# Nanobody design against a Bacillales bacteriocin-protection protein

The target was a bacteriocin-protection protein from Bacillales.

Target sequence: MVKKSSDLPVMSFADPLSFESWLDDNYTLPGIRLQIAKKNSGVVTISYNEALDVALCYGWVDSQKEALDEKTWLQRFTPRGAKSIWSKVNKDKTEQLITTERMKTPGYQAIEVAKKNGNWDKAYESQSIASLPEDFAIELELP

Starting nanobody, numbered sequentially along the chain: QVQLQESGGGLVQPGGSLRLSCAASGTTIKNLIMGWYRQAPGKERELVASITAPLYTSYAESVEGRFTISRDNVKNTLYLQMNSLKPEDTAMYYCRDNSYKSWGQGTQVTVSS

Computed backbone of the complex, before any changes:
């Protein structure tokens, strides 16, 4: 790598199936920094949204992003920790991935951990509190 | 760990062409950031070309338009096609896996009339 060294490897994938195939054998590793093409760069990589869907299937999640070069950037993806917090967005994506039969065993295990520690229900409860006087507090994304 | 073995170097006249090969084992290279480097006598090792999936490539200014990096995912092999060779391209050429930081042993390219 031309930029300074990091503890997570930089990897690139053409599409979701390539990333899935790699994760089938590698989901127990500590993570990667995934190279993603900028819009209109002319470079073809897996998109951020595609990568997130795949990562969730294997119990991984996105975190920091980094600049790389004029045409691409890096998104860190790592396994969820035991006390990982679940956003409403990622919970909804996970439920869709279960419905479409894409969820893998490590993804189910991450959900089970979140159910046991309350983080799954806490995210779901936030969605189900749409009856607050400010019924649209979710659109404001207030803490 | 990735193991890398370069081949295809040799002696060639100015203006000639060579294709370097880098056979990889120990992992599939198709999703790794791979590169070719060279080291001329008395100089530091420098990046010549790099490639990522899906074939996003970059080149040192001195070789742009003359060299092409590519990979064959079936053979798990990285290539460097070198055209319009100049005496200043004379160097030991190394294949590198920049994802896991493994080096090959190198192959010598000598451009001389």
């Amino acid at each position: 790598m031309v930029k300074k060294s990091s503890d997570l490897p930089v990897m690139s994938f053409a599409d979701p199936l390539s990333f899935e195939s790699w994760l089938d054998d590698n989901y127990t590793l500590p993570g990667i920094r995934l190279q993603i093409a900028k819009k209109n760069s002319g470079v073809v990589t897996i998109s951020y949204n595609e990568a997130l869907d795949v990562a969730l299937c294997y119990g991984w999640v996105d975190s920091q992003k980094e600049a790389l070069d004029e045409k691409t950037w890096l998104q860190r993806f790592t396994p969820r920790g035991a006390k990982s917090i679940w956003s409403k967005v990622n919970k909804d994506k996970t439920e869709q991935l279960i419905t479409t039969e894409r969820m893998k065993t490590p993804g189910y295990q991450a959900i089970e951990v979140a159910k046991k520690n309350g983080n799954w229900d806490k995210a779901y409860e936030s969605q189900s509190i749409a009856s607050l006087p400010e019924d649209f507090a979710i659109e404001l994304e207030l803490p | 760990q990735v193991q890398l073995q370069e081949s295809g170097g040799g002696l060639v006249q100015p203006g000639g062409s060579l294709r370097l090969s880098c056979a990889a084992s120990g992992t599939t290279i198709k999703n790794l950031i791979m590169g070719w480097y060279r080291q001329a006598p008395g100089k530091e090792r420098e990046l010549v070309a790099s490639i990522t999936a899906p074939l996003y490539t970059s080149y040192a200014e001195s070789v742009e338009g003359r060299f092409t990096i590519s990979r064959d995912n079936v053979k798990n092999t990285l290539y460097l096609q070198m055209n319009s060779l100049k005496p200043e391209d004379t160097a030991m050429y190394y294949c590198r896996d920049n994802s896991y930081k493994s080096w090959g042993q190198g192959t010598q390219v000598t451009v001389s009339s």

All structures and binding outcomes described here were computed, and none was measured.

## 1. Ser99Val

Ser99Val, in the binder's CDR3, was predicted to be damaging relative to the starting design. It exchanged a small hydroxyl side chain for a branched hydrophobic one. Neither design could be placed reliably on the target, so no contacts explained the difference. The starting design remained the parent.

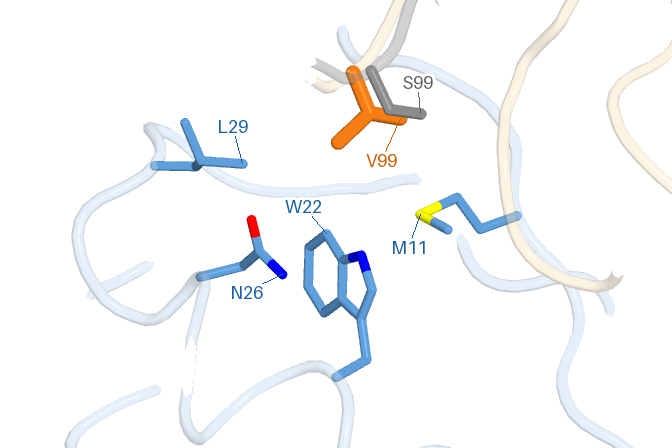
Ser99Val with the old binder laid onto the new pose, showing the old side chain in gray, the new one in orange, and target Met11, Trp22, Asn26 and Leu29 in blue. Each close-up shows one of several predicted models, with close polar atoms joined by dashes; the description keeps to bonds found in a majority of the models.

## 2. Asn31Tyr

With Asn31Tyr in CDR1, predicted binding was improved. The parent had lacked a dependable pose, but the mutant had one. Its tyrosine lay against target Met11 and Phe13 on a strand and Ser18 and Trp22 on a helix, while its backbone hydrogen-bonded to that of target Ser12. An aromatic ring probably suited this largely hydrophobic patch better than a short, polar amide. This mutant became the parent.

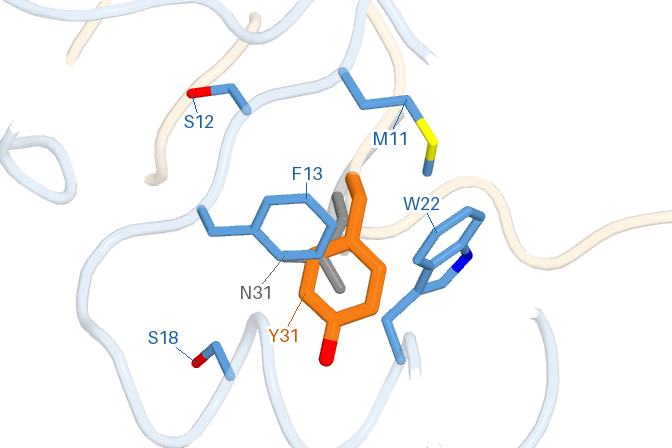
Asn31Tyr beside target Met11, Ser12, Phe13, Ser18 and Trp22.

## 3. Ser99Glu

The CDR3 substitution Ser99Glu was far inferior by the score. In the parent, Ser99 rested against target Pro9 and hydrogen-bonded to the backbone of target Val10, whereas the mutant had no reliable placement. Glutamate is longer, charged and unable to donate a hydrogen bond as serine does, which may have made it a poor fit so near the target's main chain. The parent was kept.

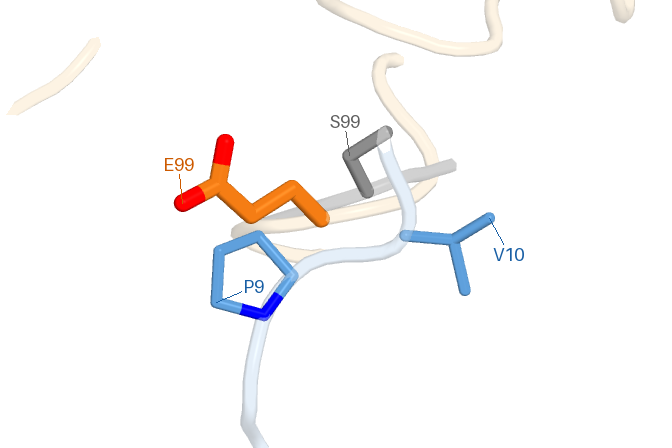
Ser99Glu laid onto the parent's pose, with target Pro9 and Val10.

## 4. Thr52Asn/Pro54Gly/Tyr56Ser

Thr52Asn/Pro54Gly/Tyr56Ser, all in CDR2, was predicted to be highly advantageous. Binder Thr52 had touched and hydrogen-bonded to target Gln35; asparagine kept a bond there and added one to the backbone of target Val44. Position 54 only grazed the target, before and after. Binder Tyr56 had contacted target Val43, Asp69 and Thr72, with a hydrogen bond to Asp69. Serine retained only Val43 of these, but also bonded to the Val44 backbone.

Elsewhere, binder Ile33 moved from target Val10 to Ser12 and Gln35, binder Ser99 gained a main-chain bond with target Val10, and binder Tyr31 left target Met11. The new bonds to the target's backbone plausibly drove the gain, though no single substitution could be credited. All three were carried into the new parent.

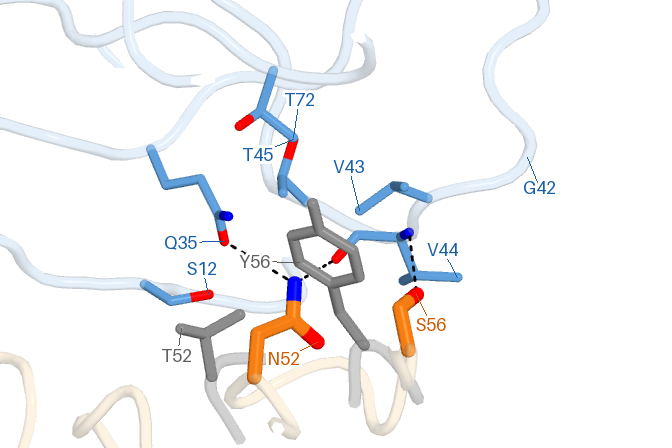
Tyr56Ser and Thr52Asn with target Ser12, Gln35, Gly42, Val43, Val44, Thr45 and Thr72.

## 5. Ala53Val

Ala53Val in CDR2 sharply reduced predicted binding. The parent's alanine sat against target Ser12 and hydrogen-bonded to it through its own backbone. With valine, no trustworthy pose emerged. The two extra methyl groups may have prevented the close approach that this bond needed, and alanine was retained.

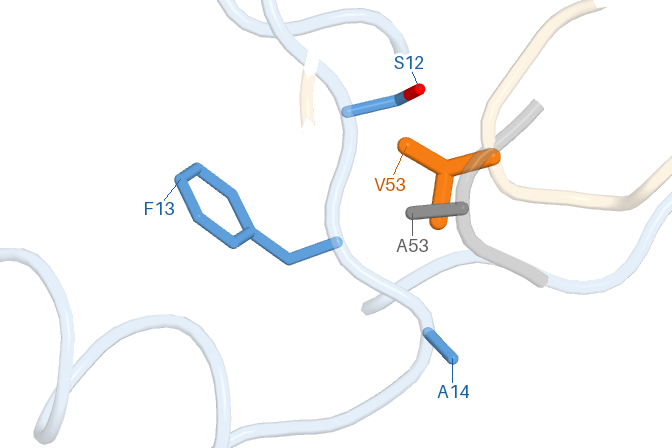
Ala53Val next to target Ser12, Phe13 and Ala14.

## 6. Asn52Leu

The CDR2 mutant Asn52Leu was predicted to be severely damaging and was dropped. Binder Asn52 had bridged target Gln35 and the Val44 backbone with hydrogen bonds, while the mutant's position on the target was uncertain. Leucine is similar in size but has no polar side-chain atoms, suggesting that this site depended on hydrogen bonding more than on filling space.

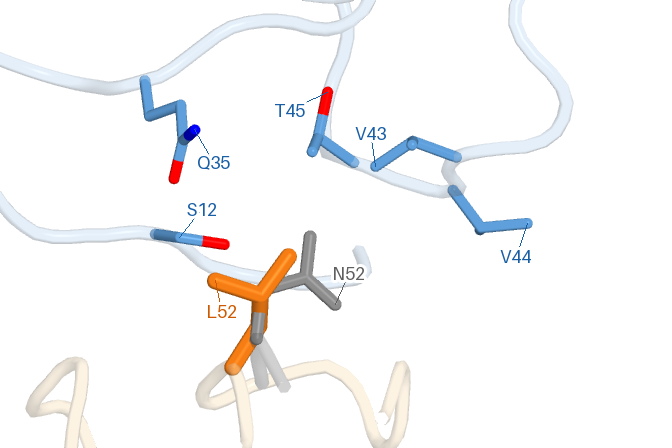
Asn52Leu among target Ser12, Gln35, Val43, Val44 and Thr45.

## 7. Ser99Phe

When Ser99Phe was introduced into CDR3, the modelled interface deteriorated greatly. Serine had bonded to the backbone of target Val10 through both its main chain and its hydroxyl. Phenylalanine made neither bond and lay against target Leu8 and Pro9 instead. Binder Leu32 also lost target Met11, and binder Tyr100 lost target Pro9 and Met11. The new hydrophobic contacts apparently could not repay these losses, so the parent stood.

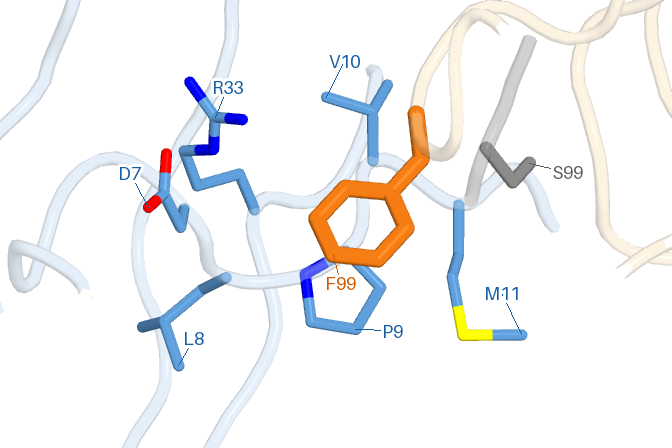
Ser99Phe with target Asp7, Leu8, Pro9, Val10, Met11 and Arg33.

## 8. Ser56Pro

Ser56Pro, in CDR2, was markedly inferior by the score and was not kept. Serine had touched target Val43 and hydrogen-bonded to the backbone of target Val44; the mutant gave no convincing complex. Proline lacks the hydroxyl and restricts the backbone, and either change could have spoiled the fit against this target loop.

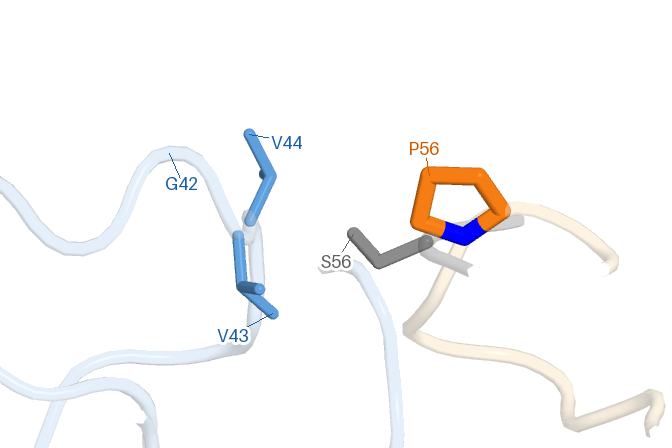
Ser56Pro beside target Gly42, Val43 and Val44.

## 9. Ala53Leu

For Ala53Leu in CDR2, predicted binding was greatly reduced. Alanine's close contact and backbone hydrogen bond with target Ser12 gave way to an unresolved binding mode. Leucine branches farther from the backbone than valine does, so their shared result pointed to bulk as the likely problem. The parent did not change.

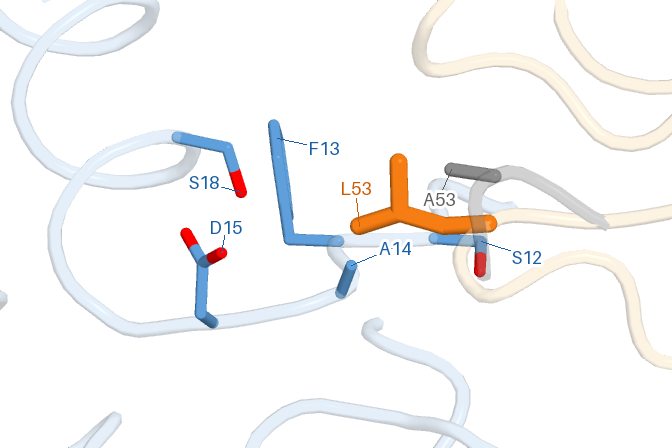
Ala53Leu laid onto the parent's pose, with target Ser12, Phe13, Ala14, Asp15 and Ser18.

## 10. Ala53Ile/Ser99Arg/Tyr100Gly

Ala53Ile/Ser99Arg/Tyr100Gly, spanning CDR2 and CDR3, was predicted to be very damaging. In the parent, Ala53 met target Ser12, Ser99 bonded to target Val10, and Tyr100 covered target Pro9 and Met11. The mutant enlarged both small residues and removed the ring, and it could not be positioned with confidence. Any of these changes might have contributed, and none was carried forward.

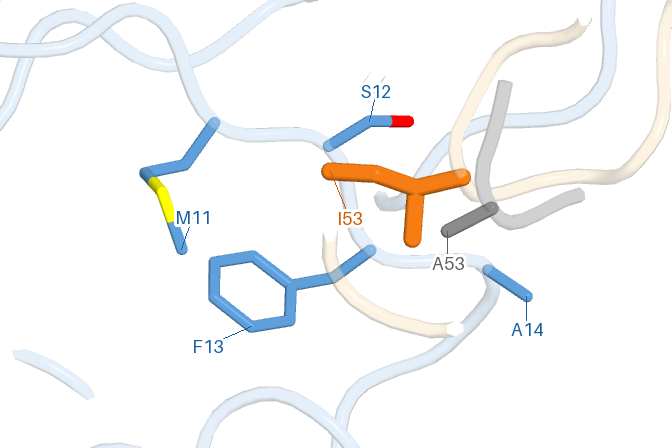
Ala53Ile laid onto the parent's pose, with target Met11, Ser12, Phe13 and Ala14.

## 11. Asn52Tyr/Gly54Pro/Tyr100Trp

Asn52Tyr/Gly54Pro/Tyr100Trp, in CDR2 and CDR3, was inferior to the parent by the score. The binder shifted on the target. Its Tyr52 touched target Val43 and bonded to Gln35 through its own backbone, but lacked asparagine's bond to target Val44. Binder Pro54 pressed against target Ser12, Phe13 and Ala14, where glycine had made little contact, and binder Trp100 kept target Pro9 but not Met11.

Binder Ile33 traded target Ser12 and Gln35 for Val10, binder Leu55 reached target Val44, and binder Ala53 lost its bond to target Ser12. The added packing seemed not to compensate for the lost hydrogen bonds, although the individual effects were not separable. The parent was retained.

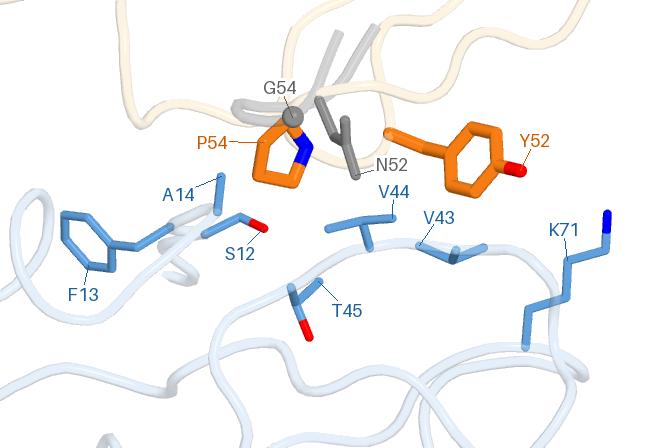
Asn52Tyr and Gly54Pro, with the old binder laid onto the new pose, near target Ser12, Phe13, Ala14, Val43, Val44, Thr45 and Lys71.

## 12. Ser56Ile

Ser56Ile in CDR2 left predicted binding much reduced, and serine stayed. No well-defined pose was found. Isoleucine might have seemed a natural partner for target Val43, but its side chain could not reproduce serine's hydrogen bond to the target Val44 backbone. As with proline, the loss of that bond was a plausible cause.

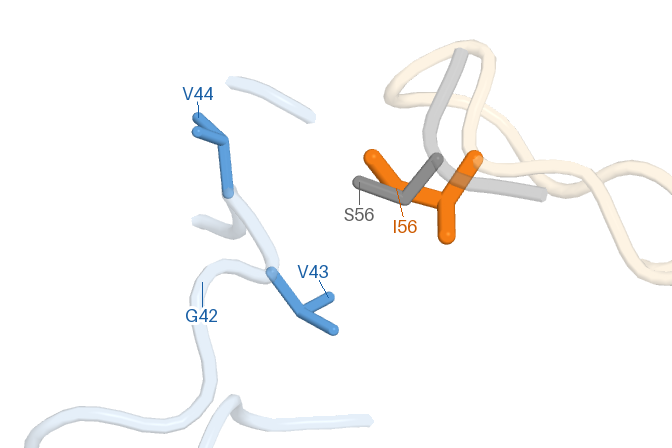
Ser56Ile alongside target Gly42, Val43 and Val44.

## 13. Tyr31Phe

The CDR1 substitution Tyr31Phe was predicted to be tolerated, ranking about level with the parent. Like tyrosine, phenylalanine lay against target Phe13, Ser18 and Trp22 and shared a main-chain hydrogen bond with target Ser12. The ring therefore appeared to do the work, with little help from the hydroxyl. As there was no clear gain, the parent kept Tyr31.

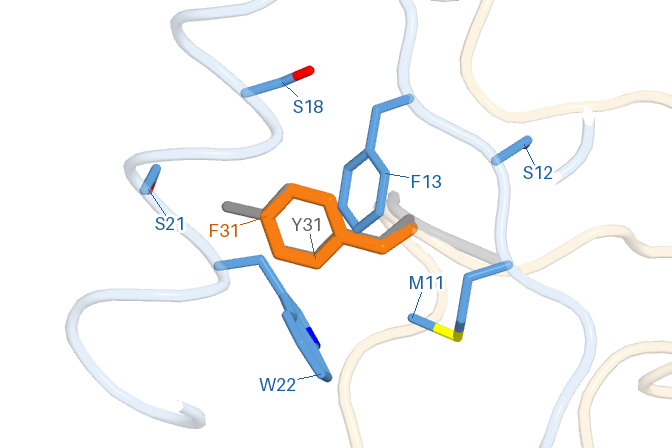
Tyr31Phe with target Met11, Ser12, Phe13, Ser18, Ser21 and Trp22.

## 14. Tyr31Ile/Leu32Phe/Ser56Gln

Tyr31Ile/Leu32Phe/Ser56Gln, across CDR1 and CDR2, proved far inferior by the score and was discarded. It removed the ring facing target Phe13, Ser18 and Trp22, enlarged the residue touching target Met11, and lengthened the polar side chain bonded to target Val44. Without a reliable structure for the mutant, the loss could not be traced to any one contact.

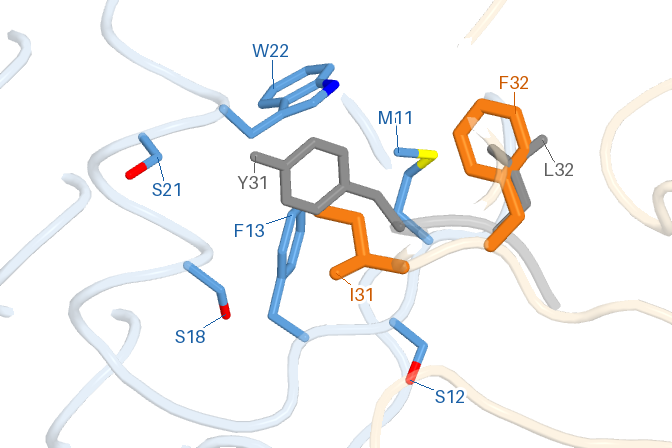
Tyr31Ile and Leu32Phe laid onto the parent's pose, with target Met11, Ser12, Phe13, Ser18, Ser21 and Trp22.

## 15. Ala53Asn/Gly54His/Tyr100Met

The CDR2 and CDR3 combination Ala53Asn/Gly54His/Tyr100Met was predicted to be strongly damaging. The parent's Ala53 had fitted against target Ser12, its Gly54 had brushed target Ser12, Ala14 and Val44, and its Tyr100 had rested on target Pro9 and Met11. The mutant had no settled pose and was not adopted. Crowding at position 53 would agree with the valine and leucine results, but the other substitutions may also have mattered.

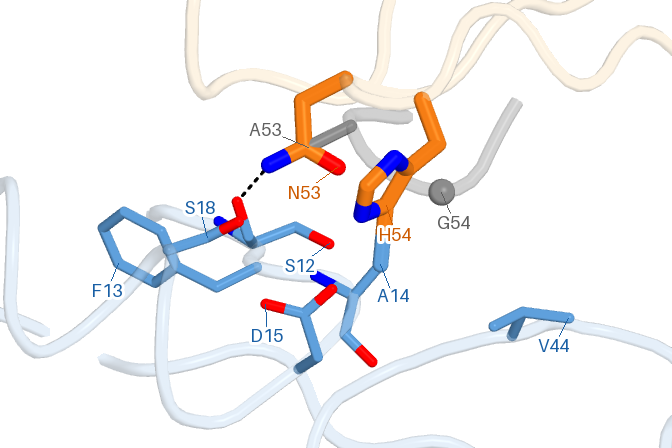
Ala53Asn and Gly54His near target Ser12, Phe13, Ala14, Asp15, Ser18 and Val44.

## 16. Ile33Val/Asn52Ser/Ser99Lys

With Ile33Val/Asn52Ser/Ser99Lys, one substitution in each CDR, predicted binding was heavily reduced. Binder Ile33 had contacted target Ser12 and Gln35, and binder Asn52 had linked target Gln35 and Val44. Shorter side chains might have failed to reach these partners, while lysine lacked the hydroxyl that had bonded to target Val10. The mutant's placement was too uncertain to check either idea, and the parent remained.

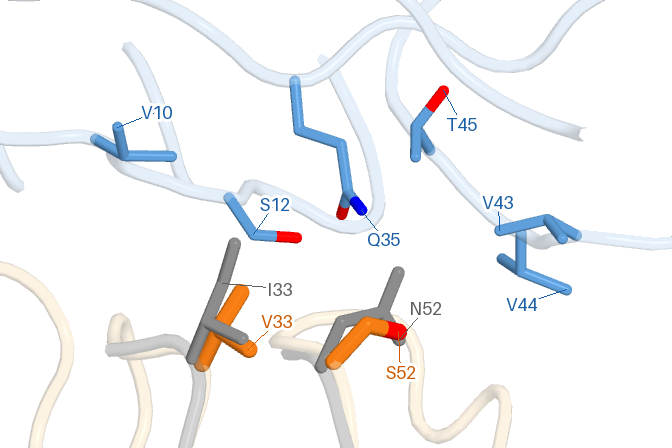
Ile33Val and Asn52Ser laid onto the parent's pose, with target Val10, Ser12, Gln35, Val43, Val44 and Thr45.

## 17. Tyr31Val

After Tyr31Val in CDR1, the modelled interface deteriorated. Valine preserved the main-chain bond with target Ser12 and touched Met11 and Phe13 on the same strand, but no longer reached Ser18 and Trp22 on the target's helix. Binder Leu32 also lost target Met11. Together with the phenylalanine result, this suggested that a ring was useful for spanning strand and helix. Tyrosine was kept.

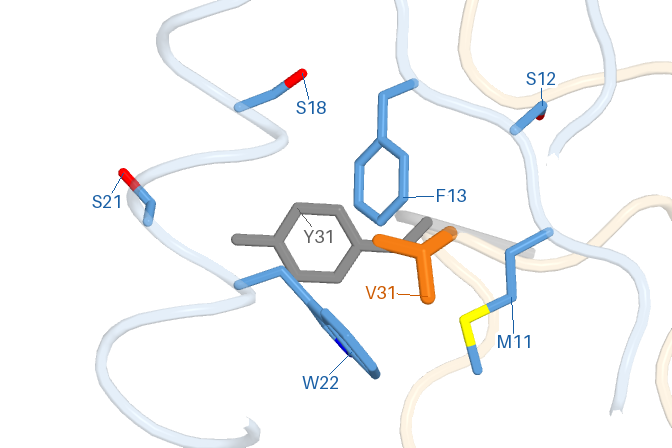
Tyr31Val beside target Met11, Ser12, Phe13, Ser18, Ser21 and Trp22.

## 18. Leu32Tyr/Gly54Met/Ser56Trp

Leu32Tyr/Gly54Met/Ser56Trp, in CDR1 and CDR2, was greatly inferior by the score and was not retained. In an altered pose, binder Tyr32 added target Pro9 to the Met11 contact. Binder Met54 lay against target Ser12, Phe13, Ala14 and Thr45, where glycine had hardly engaged. Binder Trp56 covered target Val43, Val44 and Thr45 without serine's hydrogen bond.

Binder Ile33 left target Ser12 for Val10 and Met11, gaining a main-chain bond with Val10. However, binder Asn52 lost its bond to target Val44, and binder Ala53 its packing against target Ser12. The combined bulk probably displaced CDR2 from its hydrogen-bonded position.

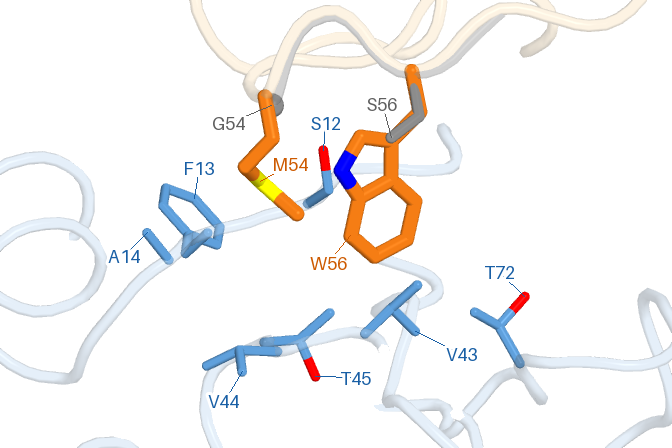
Ser56Trp and Gly54Met, with the old binder laid onto the new pose, near target Ser12, Phe13, Ala14, Val43, Val44, Thr45 and Thr72.

## Final design

The best design was mutant 4, which carried Asn31Tyr/Thr52Asn/Pro54Gly/Tyr56Ser relative to the start. It was far superior to the starting nanobody by the score, and its interface was predicted with moderate confidence.

Final sequence: QVQLQESGGGLVQPGGSLRLSCAASGTTIKYLIMGWYRQAPGKERELVASINAGLSTSYAESVEGRFTISRDNVKNTLYLQMNSLKPEDTAMYYCRDNSYKSWGQGTQVTVSS

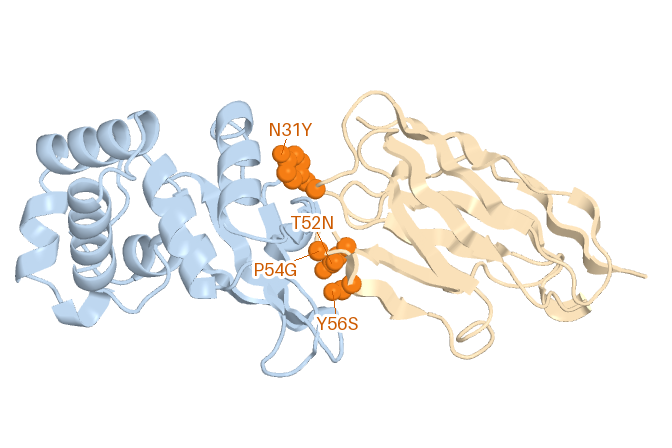
The whole final complex, with the target in pale blue, the binder in pale orange and the side chains that differ from the start as orange spheres.

## What the predictions favored

The predictions favored an aromatic residue at binder position 31, either tyrosine or phenylalanine, reaching target Phe13, Ser18 and Trp22. They also favored compact polar residues that hydrogen-bonded to the target's backbone: binder Asn52 and Ser56 at target Val44, and binder Ser99 at target Val10. Position 53 did best as a small alanine against target Ser12. Binder Gly54 and the packing residues Leu32, Ile33 and Tyr100 completed this arrangement, but they were changed only in combinations, so their individual needs remained uncertain. Binder Lys101 lay near the like-charged target Arg33, a possible repulsion that went untested.

The changes to avoid were enlarging position 53, replacing the ring at 31 with an aliphatic side chain, and giving up the hydrogen-bonding side chains at 52, 56 or 99. Mutants that gained packing at the expense of those bonds were consistently predicted to bind less well.